# Designing a minibinder against a FAS1 domain

The target is a FAS1 domain-containing protein from Alphaproteobacteria.

Target sequence: MDRRQFIASTAALVAAPLALTAPARAVTGSQTIVELAAATPDLSTLVTAVQAAGLVDTLSAPGNFTVFAPTNRAFAHLPHGVLDSLLADTDALTNVLTYHVSGDYYPAEALVGQHGVIPTVQGGHIRVNGRNGVHLNGNISVTTADVFASNGVVHIIDGVLLPH

Starting binder: SDYDDLSDEEFLELLEDMLDYVKKNISKYSKRSVENMLNVINYFIEKLKAGISVSKSAKRFVIRLFRIFKKQQ

Folding the sequences together gives this model.
Amino acid sequence: MDRRQFIASTAALVAAPLALTAPARAVTGSQTIVELAAATPDLSTLVTAVQAAGLVDTLSAPGNFTVFAPTNRAFAHLPHGVLDSLLADTDALTNVLTYHVSGDYYPAEALVGQHGVIPTVQGGHIRVNGRNGVHLNGNISVTTADVFASNGVVHIIDGVLLPH
Amino acid sequence: SDYDDLSDEEFLELLEDMLDYVKKNISKYSKRSVENMLNVINYFIEKLKAGISVSKSAKRFVIRLFRIFKKQQ
Repeated sequence: MDRRQFIASTAALVAAPLALTAPARAVTGSQTIVELAAATPDLSTLVTAVQAAGLVDTLSAPGNFTVFAPTNRAFAHLPHGVLDSLLADTDALTNVLTYHVSGDYYPAEALVGQHGVIPTVQGGHIRVNGRNGVHLNGNISVTTADVFASNGVVHIIDGVLLPH
Repeated sequence: SDYDDLSDEEFLELLEDMLDYVKKNISKYSKRSVENMLNVINYFIEKLKAGISVSKSAKRFVIRLFRIFKKQQ
């Protein structure tokens, strides 16, 4: 990537979104993120997607990840055929799934009352508005926060986050 | 190259290069970011040395994670 092009694009516009900071100390659970998701019936579509993308081992690795986990109902709200198309296209599926993952630790205490962005493994950012509940990219809500895993934290969400 | 279709052997070499980079640049990054990145790198190095194959998607995930790590201050 050319640094000159990168600098020129930042001159165009809106105040840069403020990246949220992670707390210094993590709370940990006994199960990995994948184990927690597999033990949660309402996350079975997410588990199927993670398996189809070949990401089980990745999300089982030690670390301190944050995962925004869409419910089965959230997946069902995707336009007709979109989920099937993603499951048939591993590259597209991985792109969407890695947008739900941050490589850093963002428990609810880092989100509530805050306004900013979270970087994702996909490379884009999630916009966070924590002023009245926690809303992601404007219209997706965290419905269950702070499901603590051994390698991170899971927040259950009511919509599928799509990269831009 | 673009790292899209690495063999397990090529990915192991890349992981060892990533490990060397992180060890040489610890002071540029937060302790938690360094610890998280080292944990992921070492996890996959140990799997590959044990003869356990790593999926294309897992390789791409780790590469993306490393690029994000490098962009931090």

The starting design, a helical minibinder of 73 residues, has no reliable position on the target. All structures and binding outcomes here are computed, not measured. Every mutation is in the binder, and each variant is compared with the working design, the best so far.

## D2Y and S55T

Problem: Binder Asp2 and Ser55 lie in loops, with no settled contacts. Is the predicted effect of D2Y with S55T on affinity enhancing, neutral or detrimental?

Solution: Strongly enhancing, and this becomes the working design. Thr55 rests against target Gly54 and hydrogen-bonds to its backbone, while Tyr2 finds no lasting partner. Thr55 may anchor the loop, but neither mutation is tested alone.

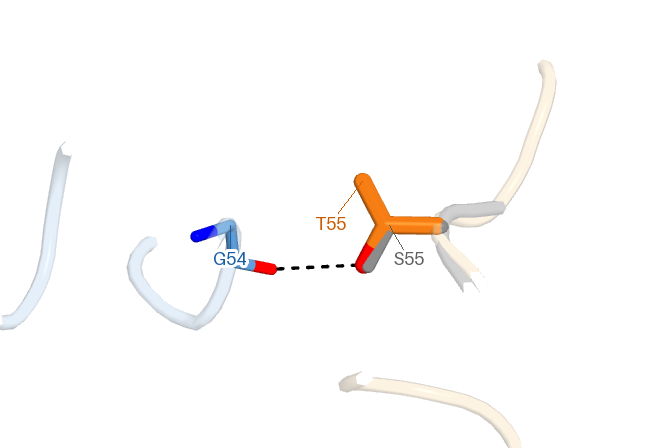
S55T beside target Gly54, with the old side chain gray, the new one orange and target residues blue. Dashes in these pictures mark polar contacts in a single prediction; only those that persist from model to model count as bonds in the text.

## A58D

Problem: Binder Ala58, in helix 3, grazes target Gly54, Leu55 and Thr58. How does A58D affect the modelled bound state?

Solution: It is destabilised. Asp58 hydrogen-bonds to target Thr58 but sits near target Asp57, and the like charges probably repel. Binder Lys56 also loses its salt bridge to target Asp91.

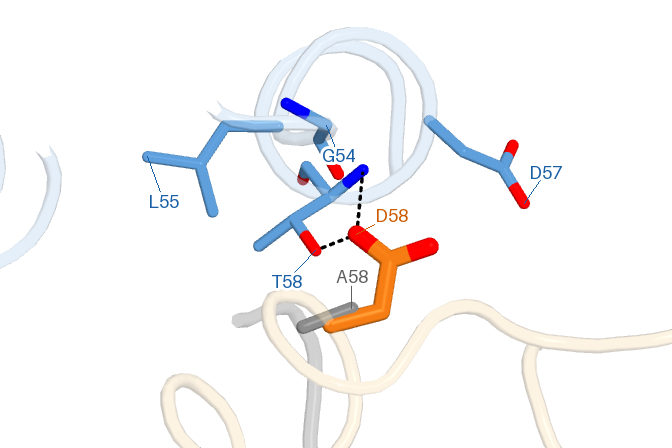
A58D with target Gly54, Leu55, Asp57 and Thr58.

## V40F

Problem: Binder Val40, in helix 2, packs against target Phe65. Is V40F a gain, a loss or neutral for predicted binding?

Solution: A large gain, and it is kept. Phe40 reaches target Ala61 as well as Phe65. The ring probably covers this nonpolar patch better, outweighing lost contacts with target Asn64 and Tyr105.

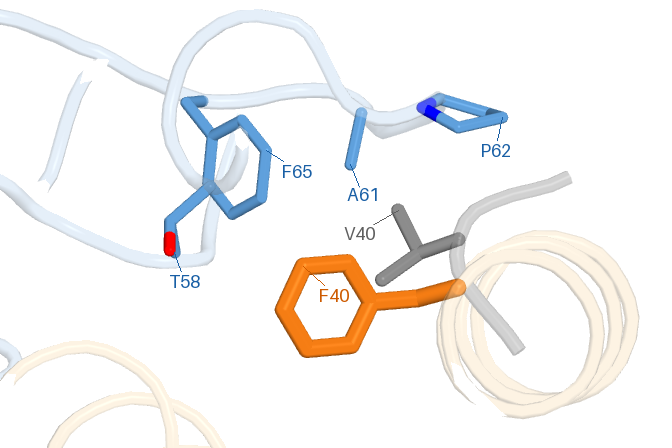
V40F with target Thr58, Ala61, Pro62 and Phe65.

## A58D with Phe40 present

Problem: Binder Ala58 still brushes target Gly54, Leu55 and Thr58. Classify the effect of A58D on predicted affinity now.

Solution: Strongly detrimental. Asp58 again bonds to target Thr58 near Asp57, and binder Tyr43 loses its hydrogen bond to the Asp57 backbone. Repulsion remains the likely cause.

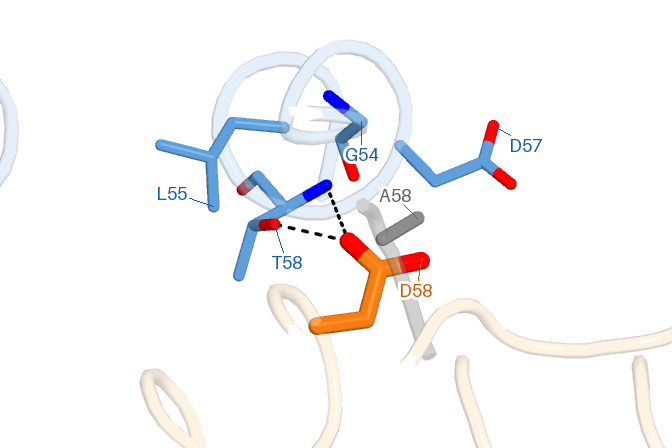
A58D beside target Asp57 and Thr58.

## E46D and F61I

Problem: Binder Glu46, in helix 2, has no lasting contact. Phe61, in helix 3, nestles among target Leu55, Thr58, Leu59, Phe65, Thr98, Val101 and Val121. How do E46D and F61I affect the modelled complex?

Solution: It is greatly destabilised, and the binder shifts. Asp46 makes no steady contact, and Ile61 retains only target Thr58, Thr98 and Val121. Poorer pocket filling is the likely cause, though this pair cannot establish it.

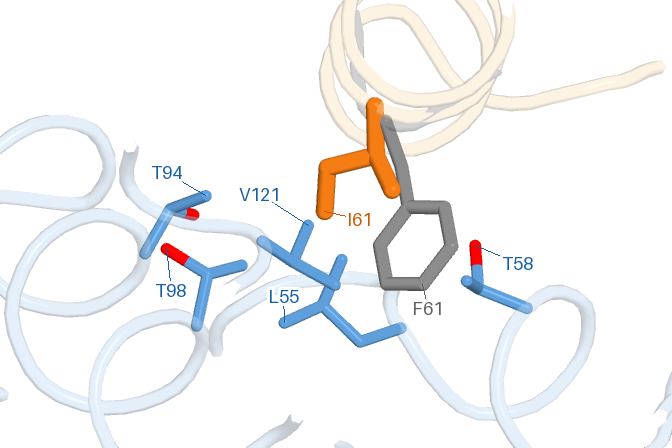
F61I with target Leu55, Thr58, Thr98 and Val121.

## Y43A

Problem: Binder Tyr43, in helix 2, lies on target Ala61 and Pro62 and hydrogen-bonds to the Asp57 backbone. Label Y43A as a predicted gain, loss or neutral change.

Solution: A loss. Ala43 touches only target Pro62, and the binder moves. A methyl group seems too small to replace the ring and its hydroxyl.

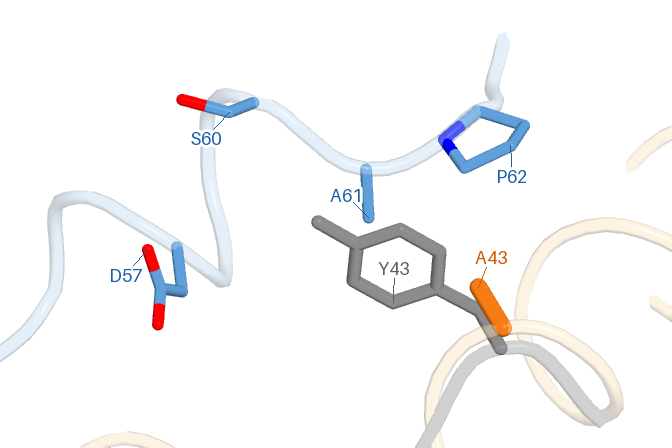
Y43A with target Asp57, Ala61 and Pro62.

## S57T, F61K and L65Q

Problem: In helix 3, binder Ser57 packs against target Leu55 and Thr94, hydrogen-bonding to Thr94 and the Ala53 backbone. Phe61 occupies its pocket, and Leu65 touches target Phe65. Classify the effect of S57T, F61K and L65Q on predicted affinity.

Solution: Strongly detrimental, leaving no dependable binding position. Burying lysine's charge in a nonpolar pocket is a plausible cause, but the mutations cannot be separated.

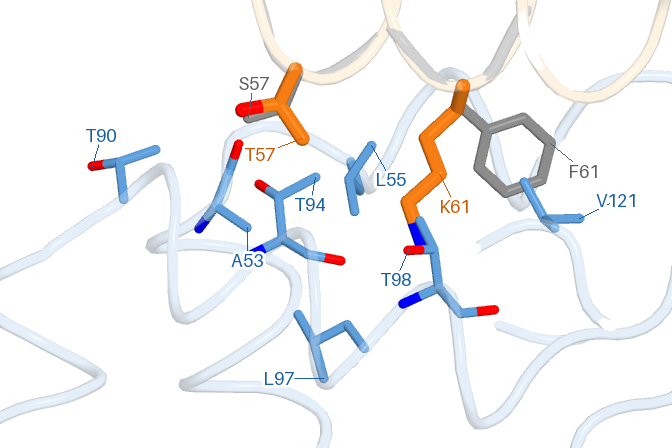
F61K and S57T with target Ala53, Leu55, Thr94, Thr98 and Val121.

## Y43F, K47H and R64V

Problem: Binder Tyr43 bonds to the backbone of target Asp57, and Lys47, also in helix 2, forms a salt bridge with its side chain. Arg64, in helix 3, touches target Val121 and Gln122, bonding to the latter's backbone. How do Y43F, K47H and R64V affect the modelled bound state?

Solution: It is destabilised. Phe43 keeps its packing but lacks the bonding hydroxyl, His47 trades the salt bridge for a hydrogen bond, and Val64 touches only target Val121. A looser hold on target Asp57 may contribute, but no mutation is isolated.

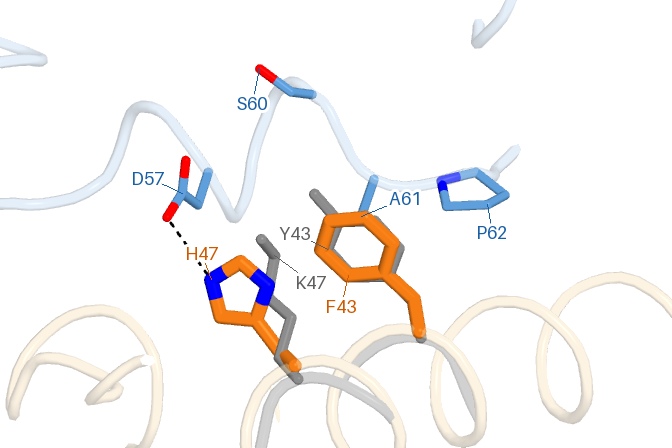
Y43F and K47H with target Asp57, Ala61 and Pro62.

## L65Y

Problem: Binder Leu65 rests on target Phe65. Is L65Y a predicted gain, a loss or neutral?

Solution: Neutral, so it is not kept. Tyr65 reaches target Gly103 as well, while binder Arg64 switches its hydrogen bond from target Gln122 to Asn95. There appears to be room for a ring, with little reward.

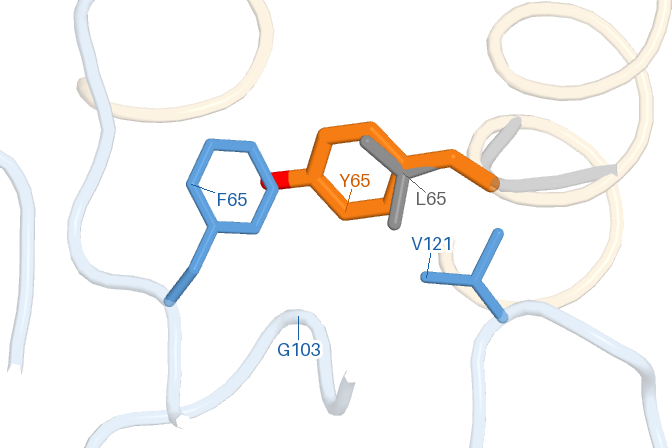
L65Y with target Phe65, Gly103 and Val121.

## R64L

Problem: Binder Arg64 contacts target Val121 and Gln122. Classify the effect of R64L on predicted affinity.

Solution: Neutral, and Arg64 stays. Leu64 touches only target Val121, suggesting that arginine's charge and its bond to Gln122 are dispensable.

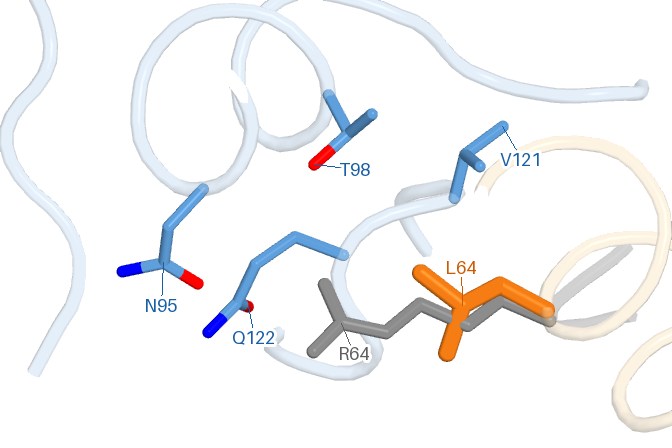
R64L with target Asn95, Thr98, Val121 and Gln122.

## E35K, F44Y and S57G

Problem: In helix 2, binder Glu35 has no steady partner and Phe44 leans on target Thr58. Ser57 bonds to target Ala53 and Thr94. How do E35K, F44Y and S57G affect the modelled complex?

Solution: It is greatly destabilised, and the binder shifts. Lys35 stays unpaired, Tyr44 hydrogen-bonds to target Asp57 and Thr58, and Gly57 only skims the surface. Glycine removes serine's hydrogen bonds and may loosen the helix, though the other mutations could share the blame.

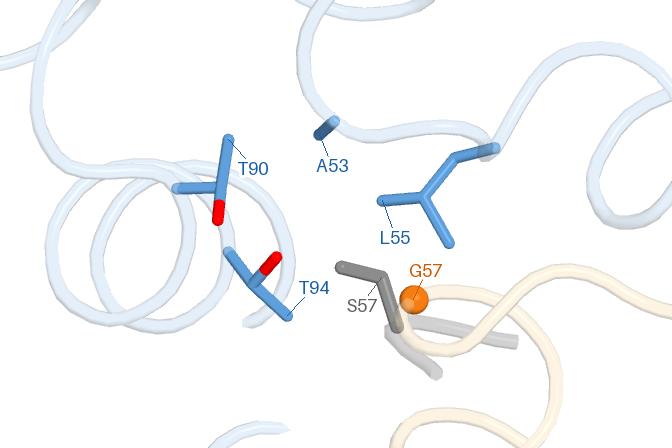
S57G with target Ala53, Leu55, Thr90 and Thr94.

## F61I

Problem: Binder Phe61 sits in the pocket lined by target Leu55, Leu59, Phe65 and Val101. Label F61I alone for predicted binding.

Solution: A large loss. Ile61 no longer reaches target Leu59, Phe65 or Val101, and the binder shifts. This mutation could account for the earlier result with E46D. The pocket appears to need the ring's size and shape as well as its hydrophobicity.

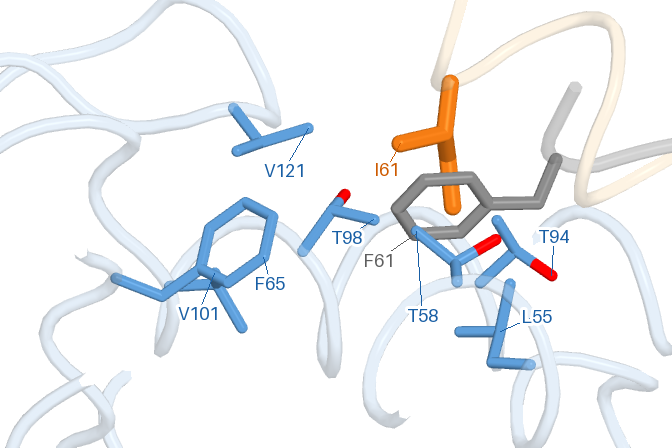
F61I with target Leu55, Thr58, Phe65, Thr98, Val101 and Val121.

## F40T

Problem: Binder Phe40 covers target Ala61 and Phe65. Classify the effect of F40T on predicted affinity.

Solution: Strongly detrimental. Thr40 hydrogen-bonds to the backbone of target Pro62 but gives up the packing, which apparently matters more.

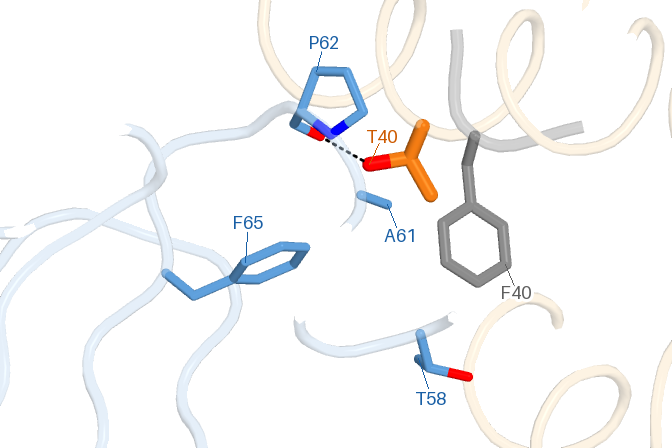
F40T with target Ala61, Pro62 and Phe65.

## F40V and I52K

Problem: Binder Phe40 lies on target Ala61 and Phe65, while Ile52, in a loop, has no regular partner. How do F40V and I52K affect the modelled bound state?

Solution: It is greatly destabilised, and the binder moves. Val40 loses target Ala61, and Lys52 finds no steady contact. Reversing the earlier V40F gain probably explains much of this.

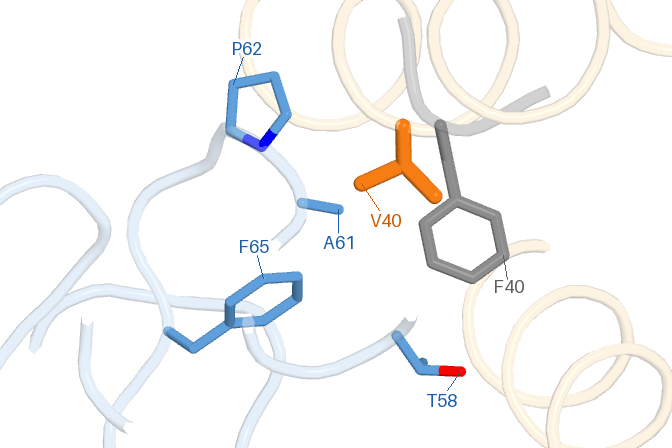
F40V with target Ala61, Pro62 and Phe65.

## R60Y

Problem: Binder Arg60, in helix 3, lightly touches target Asp91 and Thr94. Is R60Y a predicted gain, a loss or neutral?

Solution: Neutral, and it is set aside. Tyr60 packs against target Thr94 and Thr98 and hydrogen-bonds to Asn95. The contacts do not explain why this brings no benefit.

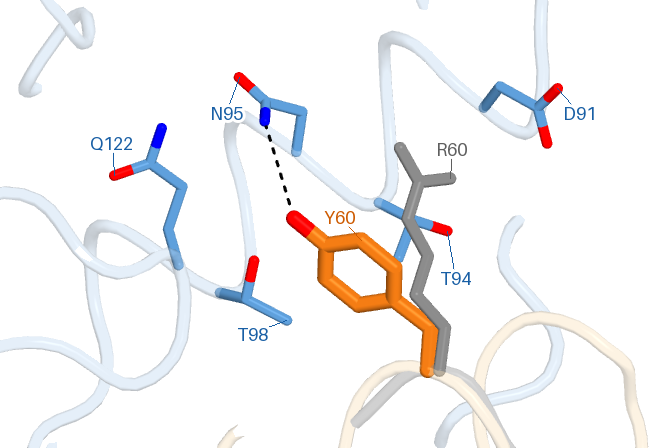
R60Y with target Asp91, Thr94, Asn95 and Thr98.

## I68V

Problem: Binder Ile68, in helix 3, rests on target Val121. Classify the effect of I68V on predicted affinity.

Solution: Neutral, and Ile68 stays. Val68 only brushes target Pro119, Thr120 and Val121, so tight packing here seems optional.

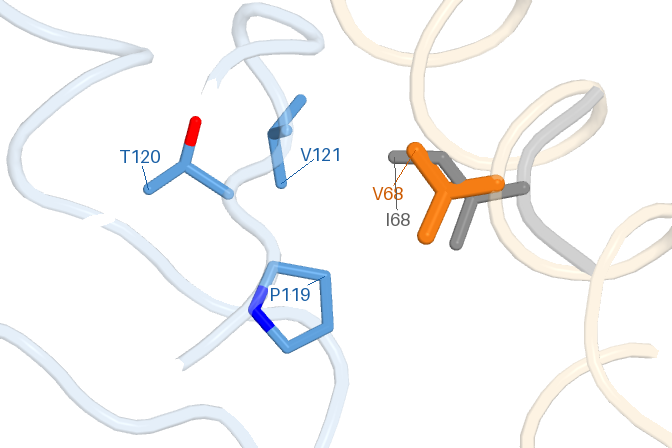
I68V with target Pro119, Thr120 and Val121.

## S57I and A58S

Problem: Binder Ser57 bonds to target Ala53 and Thr94, and Ala58 grazes target Gly54, Leu55 and Thr58. How do S57I and A58S affect the modelled complex?

Solution: It is greatly destabilised. Ile57 packs against target Leu55, Thr90 and Thr94 without hydrogen bonds, and Ser58 bonds to target Thr58. The salt bridge to target Asp91 disappears. Added bulk may crowd this close approach, with either mutation responsible.

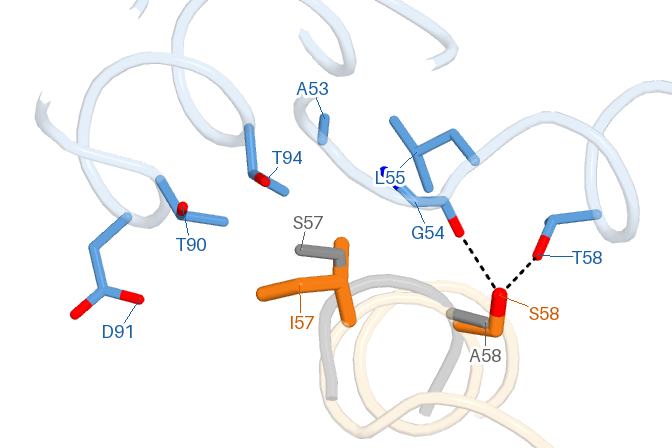
S57I and A58S with target Ala53, Leu55, Thr58, Thr90 and Thr94.

## R64N, L65Y and I68L

Problem: Binder Arg64 touches target Val121 and Gln122, Leu65 touches target Phe65, and Ile68 touches target Val121. Label R64N with L65Y and I68L for predicted binding.

Solution: A gain, and this becomes the working design. Binder Asn64 bonds to the backbone of target Val121, Tyr65 covers target Phe65 and Gly103, and Leu68 meets target Thr120 and Val121. As the binder shifts, Phe40 reaches target Thr58 and Tyr43 bonds to the side chain of target Asp57. L65Y alone is neutral, so the benefit probably comes from the other mutations or the combination.

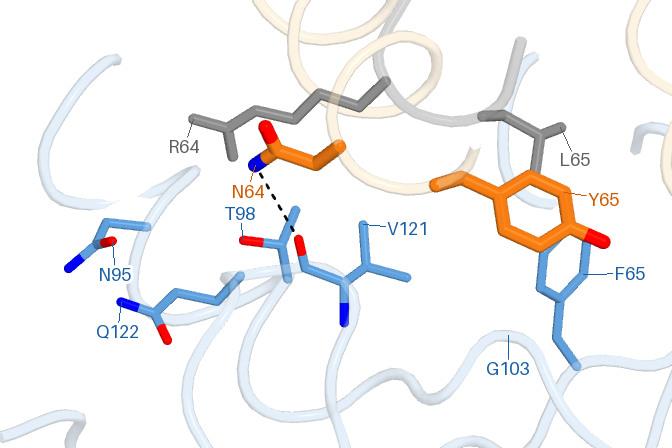
R64N and L65Y with target Phe65, Gly103, Val121 and Gln122.

## N39S and K47A

Problem: Binder Asn39, in helix 2, touches target Pro62, and Lys47 pairs with target Asp57. Classify the effect of N39S with K47A on predicted affinity.

Solution: Neutral, so neither is kept. Ser39 still touches target Pro62, Ala47 loses contact, and binder Tyr43 returns to the Asp57 backbone. The salt bridge appears dispensable in this setting.

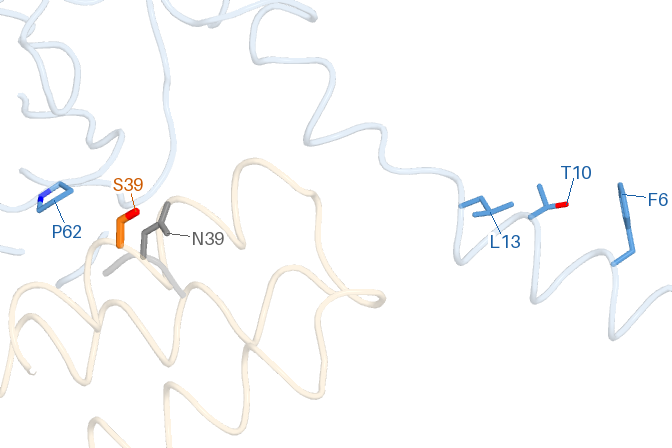
N39S with target Pro62, Phe6, Thr10 and Leu13.

## What this target wants from a binder

The best design carries D2Y, V40F, S55T, R64N, L65Y and I68L. It is predicted to bind far better than the start, with a confidently modelled interface.

Final binder: SYYDDLSDEEFLELLEDMLDYVKKNISKYSKRSVENMLNFINYFIEKLKAGISVTKSAKRFVINYFRLFKKQQ

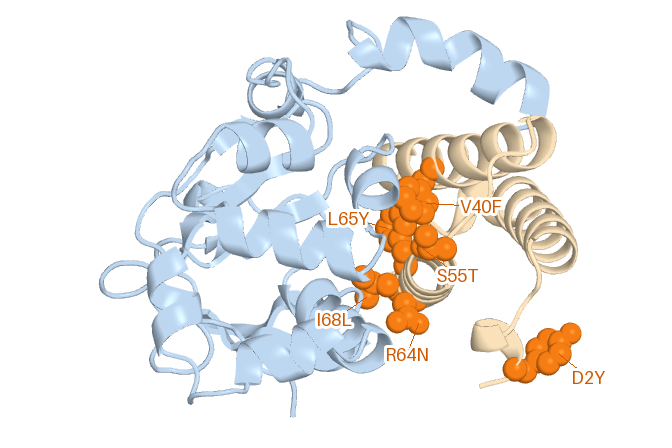
The whole complex, with the target pale blue, the binder pale orange and side chains that differ from the start as orange spheres.

The predictions favor an aromatic core on binder helices 2 and 3. Phe61 fills the pocket around target Leu55, Leu59, Phe65 and Val101, Phe40 covers target Ala61 and Phe65, and Tyr43 lies over target Pro62 while bonding to Asp57.

Near target Ala53 to Leu55, they favor small binder residues: Thr55 and Ser57 for hydrogen bonds, and Ala58 for a close fit, although the first two are never changed alone. Binder Asn64, Tyr65 and Leu68 are favored as a set around target Val121 and Phe65. Positions 39, 47, 60, 64, 65 and 68 tolerate some substitution.

The predictions argue against shrinking the rings at binder positions 40, 43 and 61, placing an acid at position 58 beside target Asp57, and trading aromatic packing for a hydrogen bond.